Interviewer: A tryptophan sits among hydrophobic residues on a loop of our target, fungal NADH dehydrogenase [ubiquinone] 1 beta subcomplex subunit 7. The binder is an antibody Fv, numbered sequentially along each chain.

The target: MSVPATQATESEMAKARLPIEYRDVCSKMLISLNKCRGETFYLPWKCENERHEYEKCQYDDFKRRAAAKKAQDEE

The starting binder: VH: QVQLVESGGGVAQPGRSLRLSCAASGFSLTDDMMHWVRQAPGKGLEWVAGIFVLLPLTYYTDSVKGRFTISRDNSRSTLYLDINSLRAEDTAVYYCARTDLWSPFDALDLWGLGTLVTVSS VL: DIQVTQSPSSLSAFVGDRVTITCRASQGIGFSLNWYQQKPGRAPKLLISSAFIPQRGVPSRFTASGSGTHFTLTISSLQPEDFATYYCQQGKGQPPRAFGGGTKVDIK

Predicted structure:
């Protein structure tokens, strides 16, 4: 399976100084979100679209991991 | 190690004033949104006030507007809540809490120990 | 202002039981709902952020889901240390940050 379009390269994550706990399949979405947050002074009501895309990615990944665990348990 | 410690609680008569303090250690207040949350004895949590660090923005729940003032002193890493015109219904444990602006999540991820304010009627 | 309502207000269960706590928002809030645990005599602790994302160190028996207006927190096998009150809290937009009324979980 190819790397998801939502995942950043190692170089991109290092350039963005992304903390290790956020270096996951959604890291490209997080880099985009953090860029928007910095440009808008981290105001909590800004960047709603970028936040939604990041959270949706995290939710989709959560569902994939949950489905994989269920399939494993049914073996 | 990061930590928040509140102080300044005590017993007060209605109509009087108190200042609560919240000391931050192990991190800087310059990159966090800070909050006060209170809990009346045997009751639930009530968000009271918030202060945004990067712009001069403050927010209050309706029941405390005009009476409470949230402020901070970044050089001392201290958050304040000035409680004026105290009422019996302000009796509660007051917690300070933070939202870590570097986290993508808008949650109160660190809480202090709380300080009790008792307003005798 | 966005209000959140929790149910039930309290419950009692045996160790090992599955328990589910529900939170409803007065309008759509996407994934902007957090869950907190408060043990007696202690400060609240963030448990779940963004409706489903557990904080570091949260046991795997805690799961959460939902979006929009309906959210759940589930403890799949209740343990003695899970005796606490659980709060949901909406985080959409500008403050205020409303909390639910809480769900007290007692272990029989």
């Amino acid at each position: 399976m190819s790397v998801p379009a939502t995942q950043a390269t190692e170089s991109e994550m290092a350039k963005a100084r992304l903390p290790i706990e956020y270096r996951d399949v959604c890291s490209k979405m997080l880099i985009s979100l953090n860029k928007c947050r910095g440009e808008t002074f981290y105001l909590p009501w800004k960047c709603e679209n970028e936040r939604h895309e990041y959270e949706k990615c995290q939710y989709d990944d959560f569902k994939r991991r949950a489905a994989a665990k269920k399939a494993q348990d049914e073996e | 190690q990061v930590q928040l410690v509140e102080s300044g609680g005590g017993v007060a008569q209605p109509g009087r004033s108190l200042r609560l303090s919240c000391a931050a250690s192990g991190f800087s207040l310059t990159d966090d949104m800070m909050h006060w949350v209170r809990q009346a004895p045997g009751k639930g949590l009530e968000w009271v006030a918030g202060i945004f660090v990067l712009l001069p923005l403050t927010y209050y729940t309706d029941s405390v507007k005009g009476r409470f003032t949230i402020s901070r002193d970044n050089s001392r890493s201290t958050l304040y809540l000035d409680i004026n015109s105290l009422r019996a219904e302000d009796t509660a444990v007051y917690y300070c809490a933070r939202t870590d602006l570097w986290s993508p999540f808008d949650a109160l991820d660190l809480w202090g120990l709380g300080t009790l304010v008792t307003v005798s009627s | 202002d966005i209000q959140v309502t929790q149910s039930p207000s309290s419950l009692s269960a045996f160790v090992g039981d599955r328990v589910t706590i529900t939170c409803r928002a007065s309008q759509g809030i996407g994934f902007s709902l957090n869950w907190y645990q408060q043990k007696p005599g202690r400060a609240p602790k963030l448990l779940i952020s963004s409706a489903f994302i557990p904080q570091r160190g949260v046991p795997s028996r805690f799961t959460a889901s939902g979006s929009g207006t309906h959210f759940t927190l589930t403890i799949s096998s209740l343990q003695p240390e899970d005796f606490a009150t659980y709060y949901c809290q909406q985080g959409k937009g500008q403050p205020p940050r409303a909390f639910g009324g809480g769900t007290k979980v007692d272990i029989k």

How do they meet?

Designer: Every structure and binding effect here is computed, not measured. Heavy-chain CDR-H2 covers the target's loop from Phe41 to that tryptophan, Trp45. CDR-H3 reaches target Arg37 and Tyr54, while the light chain lies along the helix from Glu55 to Phe62.

Interviewer: Take heavy-chain Trp102 to Phe and Asp106 to Gln. The tryptophan grazes target Arg37 and Tyr42, the aspartate Pro44. Is binding preserved?

Designer: Preserved and improved, by prediction, so this becomes the current lead. Phe102 settles against target Tyr42, and Gln106 against Arg51. The smaller ring may fit better, though either mutation could be responsible.

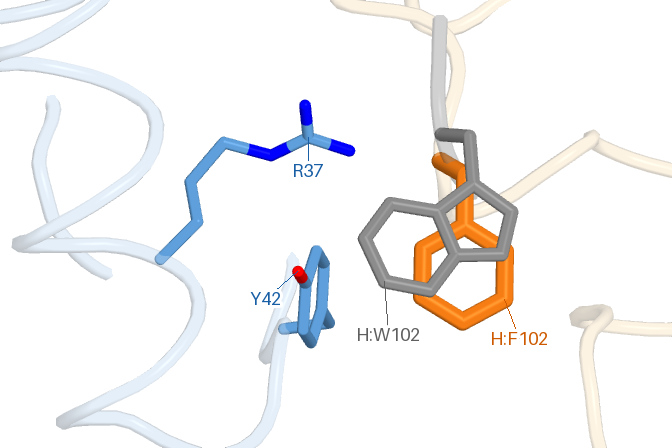
Heavy-chain Trp102 to Phe near target Arg37 and Tyr42, with the old side chain gray, the new orange and target residues blue. Each close-up shows one of several predicted models, with close polar atoms joined by dashes; the text counts only contacts that most of the models share.

Interviewer: Characterise heavy-chain Phe52 to Tyr with Ser103 to Asn. Phe52 touches target Tyr42, Leu43 and Pro44, and Ser103's backbone hydrogen-bonds to Arg37.

Designer: Impaired binding is predicted. Tyr52 keeps only Pro44, the Ser103 bond goes, and heavy-chain Leu57 and Tyr59 leave target Trp45. The added hydroxyl may suit this hydrophobic patch poorly.

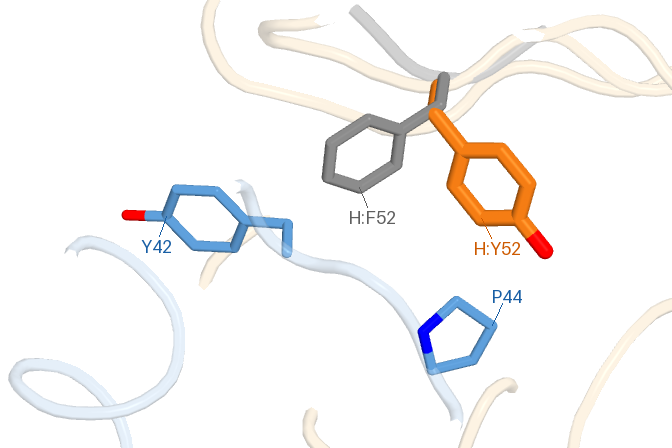
Heavy-chain Phe52 to Tyr near target Tyr42 and Pro44, with the old binder laid onto the new pose.

Interviewer: Which direction does binding move when heavy-chain Phe52 to Tyr comes with light-chain Ser32 to Tyr? That serine has no steady contact.

Designer: Sharply downward, in the prediction. No reliable pose emerges, so contacts cannot explain it.

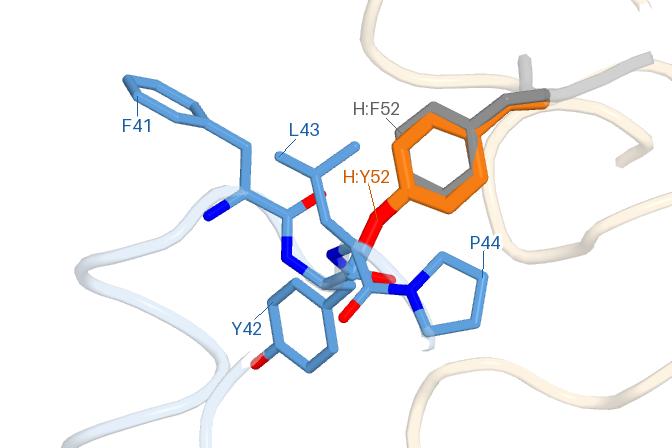
Heavy-chain Phe52 to Tyr, with target Phe41, Tyr42, Leu43 and Pro44.

Interviewer: Should light-chain Ser32 to Tyr with heavy-chain Leu55 to Arg bind worse than the current lead? Leu55 rests against target Phe41 and Leu43.

Designer: Yes, far worse is expected, again without a trustworthy pose. Arginine puts charge on a greasy patch, but both variants with light-chain Tyr32 fare badly, so its bulk is also suspect.

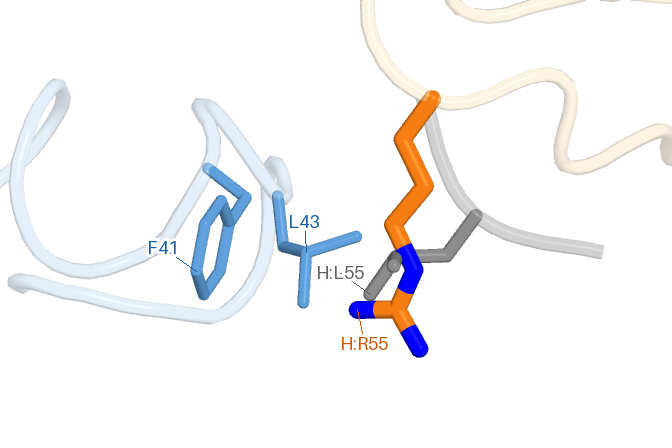
Heavy-chain Leu55 to Arg, with target Phe41 and Leu43.

Interviewer: Gain, loss or no change from heavy-chain Phe52 to Val and Leu54 to Met? Phe52 spans target Tyr42 to Pro44, and Leu54 contacts Phe41 and Tyr42.

Designer: A predicted loss. Val52 reaches only Pro44 and Met54 merely brushes Phe41, which probably leaves the loop poorly covered.

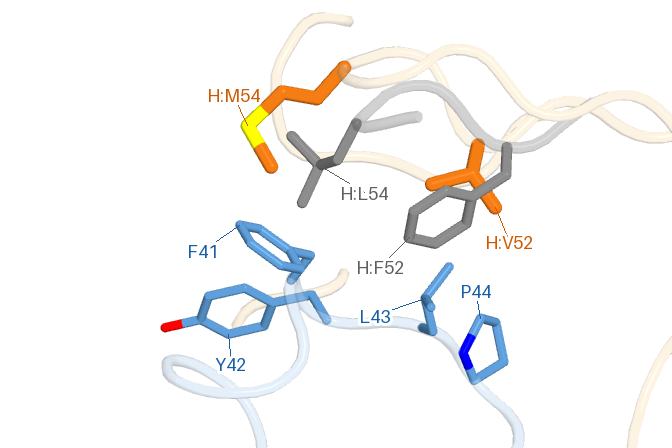
Heavy-chain Phe52 to Val and Leu54 to Met, with target Phe41 through Pro44.

Interviewer: Is binding preserved with heavy-chain Val53 to Gly and light-chain Lys92 to Asp? The valine makes no lasting contact, and the lysine skims target Glu48.

Designer: It improves in the model, and both mutations join the current lead. Heavy-chain Leu54 gains a backbone-to-backbone hydrogen bond with target Phe41, Met33 meets Pro44, and Phe52 trades Tyr42 and Leu43 for Trp45. Glycine may let CDR-H2 settle closer. Asp92 puts like charge near Glu48, so its contacts don't explain the gain.

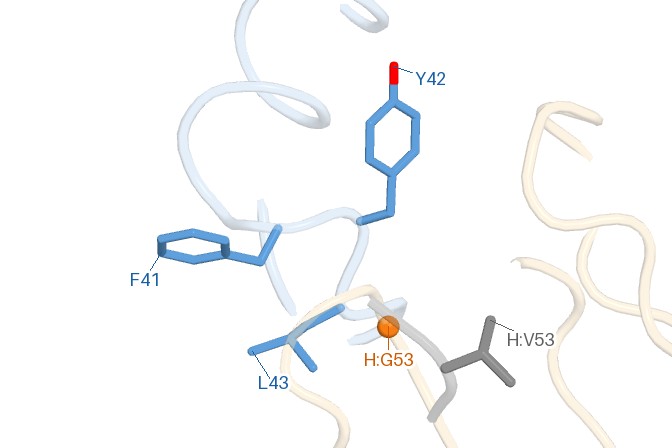
Heavy-chain Val53 to Gly near target Phe41, Tyr42 and Leu43, with the old binder laid onto the new pose.

Interviewer: Characterise heavy-chain Tyr59 to Ser with Leu101 to Gly. Tyr59 lies against target Trp45, while Leu101 touches Tyr42 and bonds to Arg37 through its backbone.

Designer: Binding is predicted to weaken. The backbone bond survives, but both side-chain contacts vanish, and heavy-chain Phe102 leaves target Tyr42. These small residues probably offer the aromatics too little surface.

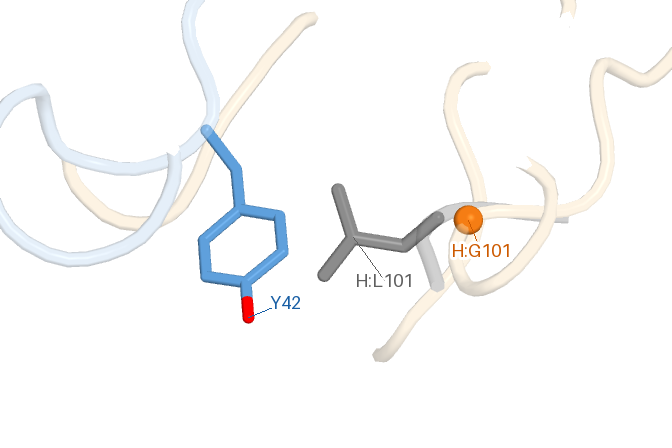
Heavy-chain Leu101 to Gly, with target Tyr42.

Interviewer: Which way does binding go with heavy-chain Phe52 to Met and light-chain Phe31 to Ser? The first ring contacts target Pro44 and Trp45, the second Glu55 and Tyr59.

Designer: Steeply down, by prediction, with no dependable pose. Removing an aromatic from each chain may cost two anchors at once.

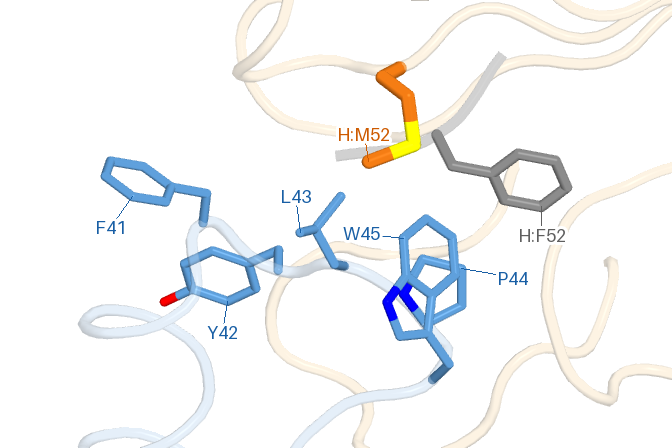
Heavy-chain Phe52 to Met, with target Phe41 through Trp45.

Interviewer: Should heavy-chain Gly53 to Asn with light-chain Ser50 to Arg bind worse? The glycine grazes target Phe41 to Leu43, the serine Glu55.

Designer: Yes, the prediction is far worse. Arg50 forms a salt bridge with target Glu55 but also approaches the positive Arg51, and heavy-chain Leu54 loses its backbone bond. Repulsion or a displaced CDR-H2 could outweigh the bridge.

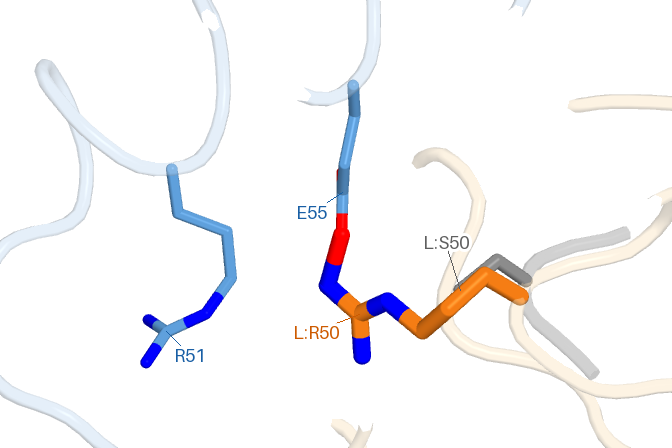
Light-chain Ser50 to Arg, with target Arg51 and Glu55.

Interviewer: Gain, loss or no change from heavy-chain Leu101 to Ile and light-chain Ser50 to Gly? They start at target Arg37 and Tyr42, and loosely at Glu55, respectively.

Designer: A computed loss. Ile101 keeps both contacts, but heavy-chain Phe102 slips off target Tyr42, and Gly50 has no steady partner. Altered branching or the missing hydroxyl might matter.

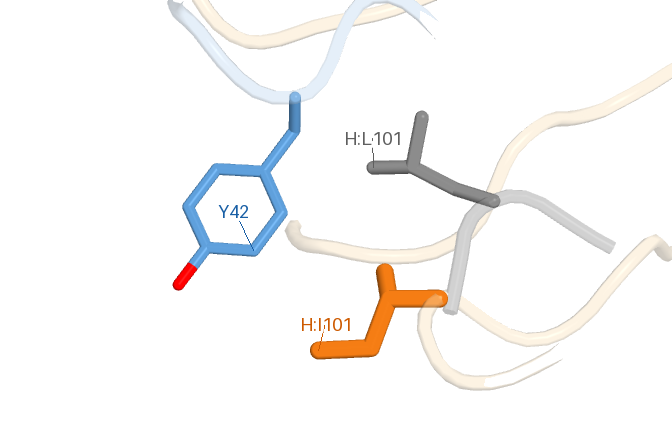
Heavy-chain Leu101 to Ile, with target Tyr42.

Interviewer: Is binding preserved with heavy-chain Phe52 to Ile and light-chain Gly93 to Met? Phe52 meets target Pro44 and Trp45, and Gly93 brushes Trp45 and Glu48.

Designer: No, it's greatly reduced in the model. Ile52 keeps only Pro44. Met93 reaches Pro44 and Trp45, but heavy-chain Leu54 and Leu55 lose target Phe41, suggesting that CDR-H2 is unseated.

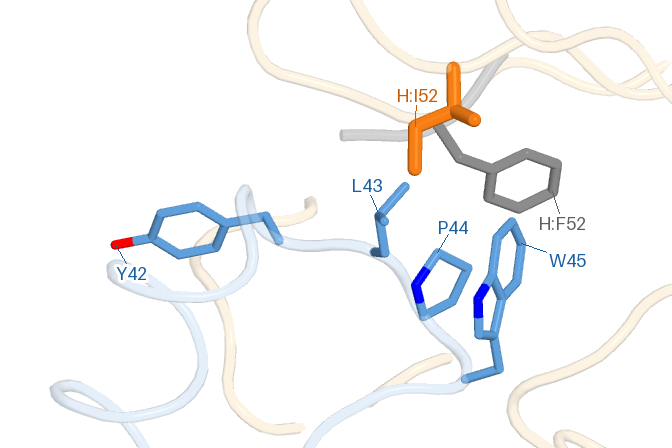
Heavy-chain Phe52 to Ile, with target Tyr42 through Trp45.

Interviewer: Characterise heavy-chain Thr99 to Ile with light-chain Phe52 to Ile. The threonine has no stable contact, and this phenylalanine touches target Gln58, Tyr59 and Phe62.

Designer: Improved binding is predicted, making this the current lead. Ile52 contacts target Tyr59, Phe62 and Lys63. Light-chain Ala51 and Pro54 join in, and Ser32 hydrogen-bonds to target Glu55. The smaller side chain may let the helix come closer, though Ile99, still without a contact, could help indirectly.

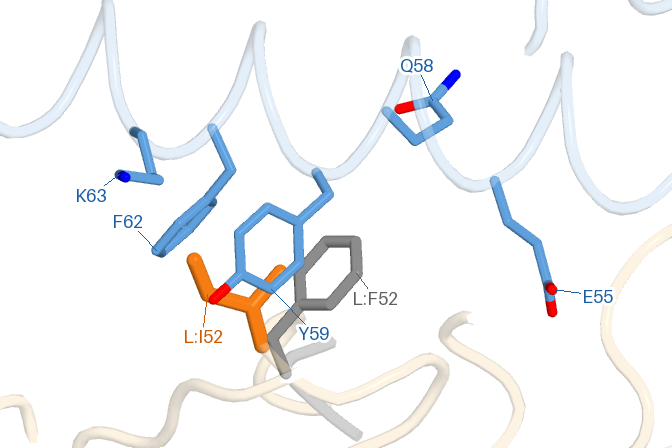
Light-chain Phe52 to Ile, with target Glu55, Gln58, Tyr59, Phe62 and Lys63.

Interviewer: Which direction for heavy-chain Leu101 to Phe and Phe102 to Trp? Both touch target Tyr42, and Leu101 bonds to Arg37.

Designer: Far downward, as modelled. Phe101 keeps those contacts, but Trp102 only grazes Arg37, and heavy-chain Leu55 loses target Phe41 and Leu43. Two larger rings may crowd the site.

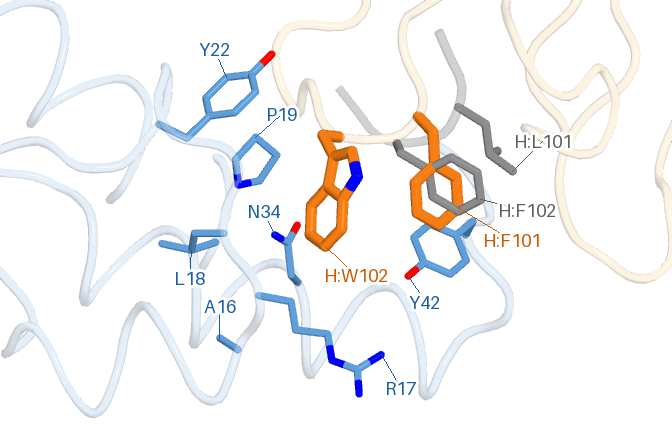
Heavy-chain Leu101 to Phe and Phe102 to Trp, with target residues including Pro19, Tyr22 and Tyr42.

Interviewer: Should heavy-chain Leu57 to Phe with light-chain Phe31 to Pro bind worse? Leu57 contacts target Leu43 and Trp45, and Phe31 spans Glu55, Lys56 and Tyr59.

Designer: Yes, worse is expected. Phe57 keeps only Leu43, Pro31 only Glu55, and heavy-chain Leu54's backbone bond goes. New CDR-L3 backbone bonds to target Glu48 and Arg51 apparently don't compensate.

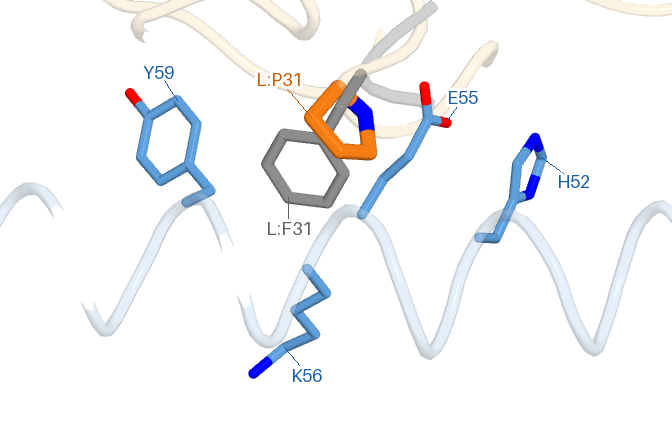
Light-chain Phe31 to Pro, with target His52, Glu55, Lys56 and Tyr59.

Interviewer: Gain, loss or no change from light-chain Asp92 to Tyr and Gly93 to Trp? Asp92 is near target Glu48, and Gly93 skims Pro44 and Trp45.

Designer: A loss, by prediction. Both rings reach target Arg51, but heavy-chain Phe52 loses Trp45 and Leu54 its backbone bond. Bulk here seems to disturb the heavy-chain grip.

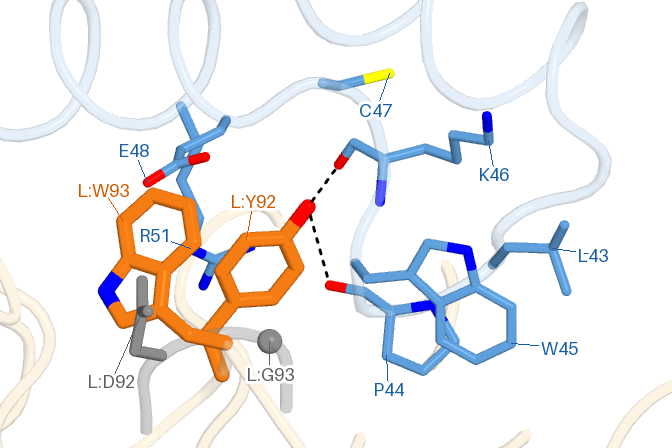
Light-chain Asp92 to Tyr and Gly93 to Trp, with target Leu43 through Glu48 and Arg51.

Interviewer: Is binding preserved with heavy-chain Gly53 to Leu and Leu54 to Ile? Gly53 brushes the target loop, while Leu54 bonds to Phe41 and contacts it and Tyr42.

Designer: No, predicted binding is reduced. Ile54 makes only glancing contact, and heavy-chain Phe52 and Leu57 leave target Trp45. The backbone bond is absent with Val, Asn or Leu at 53, hinting that it needs glycine there.

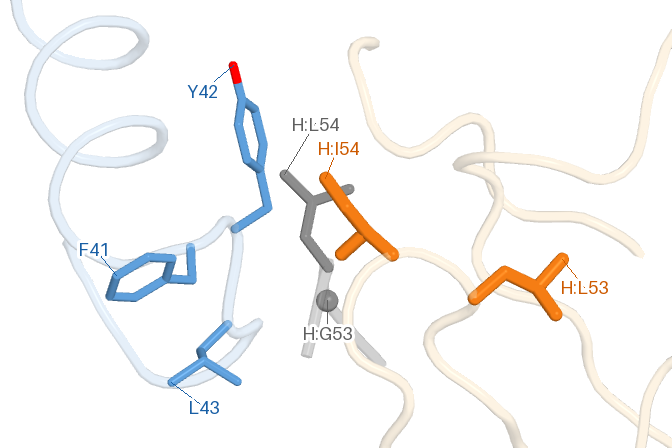
Heavy-chain Gly53 to Leu and Leu54 to Ile, with target Phe41, Tyr42 and Leu43.

Interviewer: Which design comes out best?

Designer: The current lead, with heavy-chain Gly53, Ile99, Phe102 and Gln106 and light-chain Ile52 and Asp92. It is predicted to bind far better than the start, with a confident interface.

Its sequence: VH: QVQLVESGGGVAQPGRSLRLSCAASGFSLTDDMMHWVRQAPGKGLEWVAGIFGLLPLTYYTDSVKGRFTISRDNSRSTLYLDINSLRAEDTAVYYCARIDLFSPFQALDLWGLGTLVTVSS VL: DIQVTQSPSSLSAFVGDRVTITCRASQGIGFSLNWYQQKPGRAPKLLISSAIIPQRGVPSRFTASGSGTHFTLTISSLQPEDFATYYCQQGDGQPPRAFGGGTKVDIK

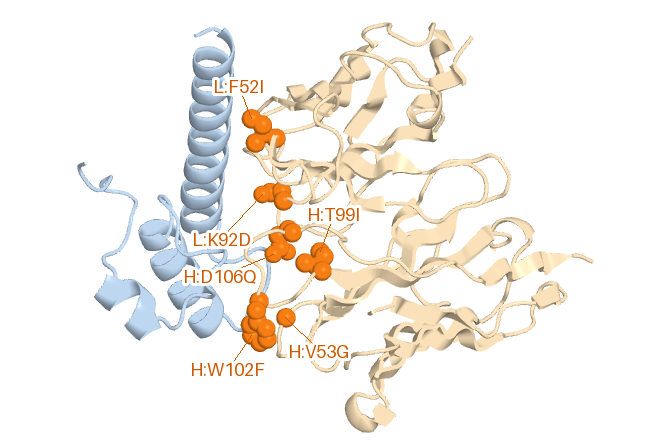
The whole final complex, with the target pale blue, the binder pale orange and side chains that differ from the start as orange spheres.

Interviewer: What does this target want from a binder?

Designer: The predictions favor hydrophobic cover over its Phe41 to Trp45 loop: heavy-chain aromatics at 52 and 59, leucines at 54, 55 and 57, and a flexible glycine at 53. Heavy-chain Leu101 and Phe102 suit target Tyr42, while CDR-H3's backbone bonds to Arg37. Along the target helix, they favor an aromatic at light-chain 31, a compact hydrophobe at 52, and small serines at 32 and 50 for Glu55.

They disfavor replacing heavy-chain Phe52, enlarging heavy-chain 53, 101 or 102, and adding bulk at light-chain 32, 50 or 93. Because the mutations come in pairs, each single-position preference remains an inference.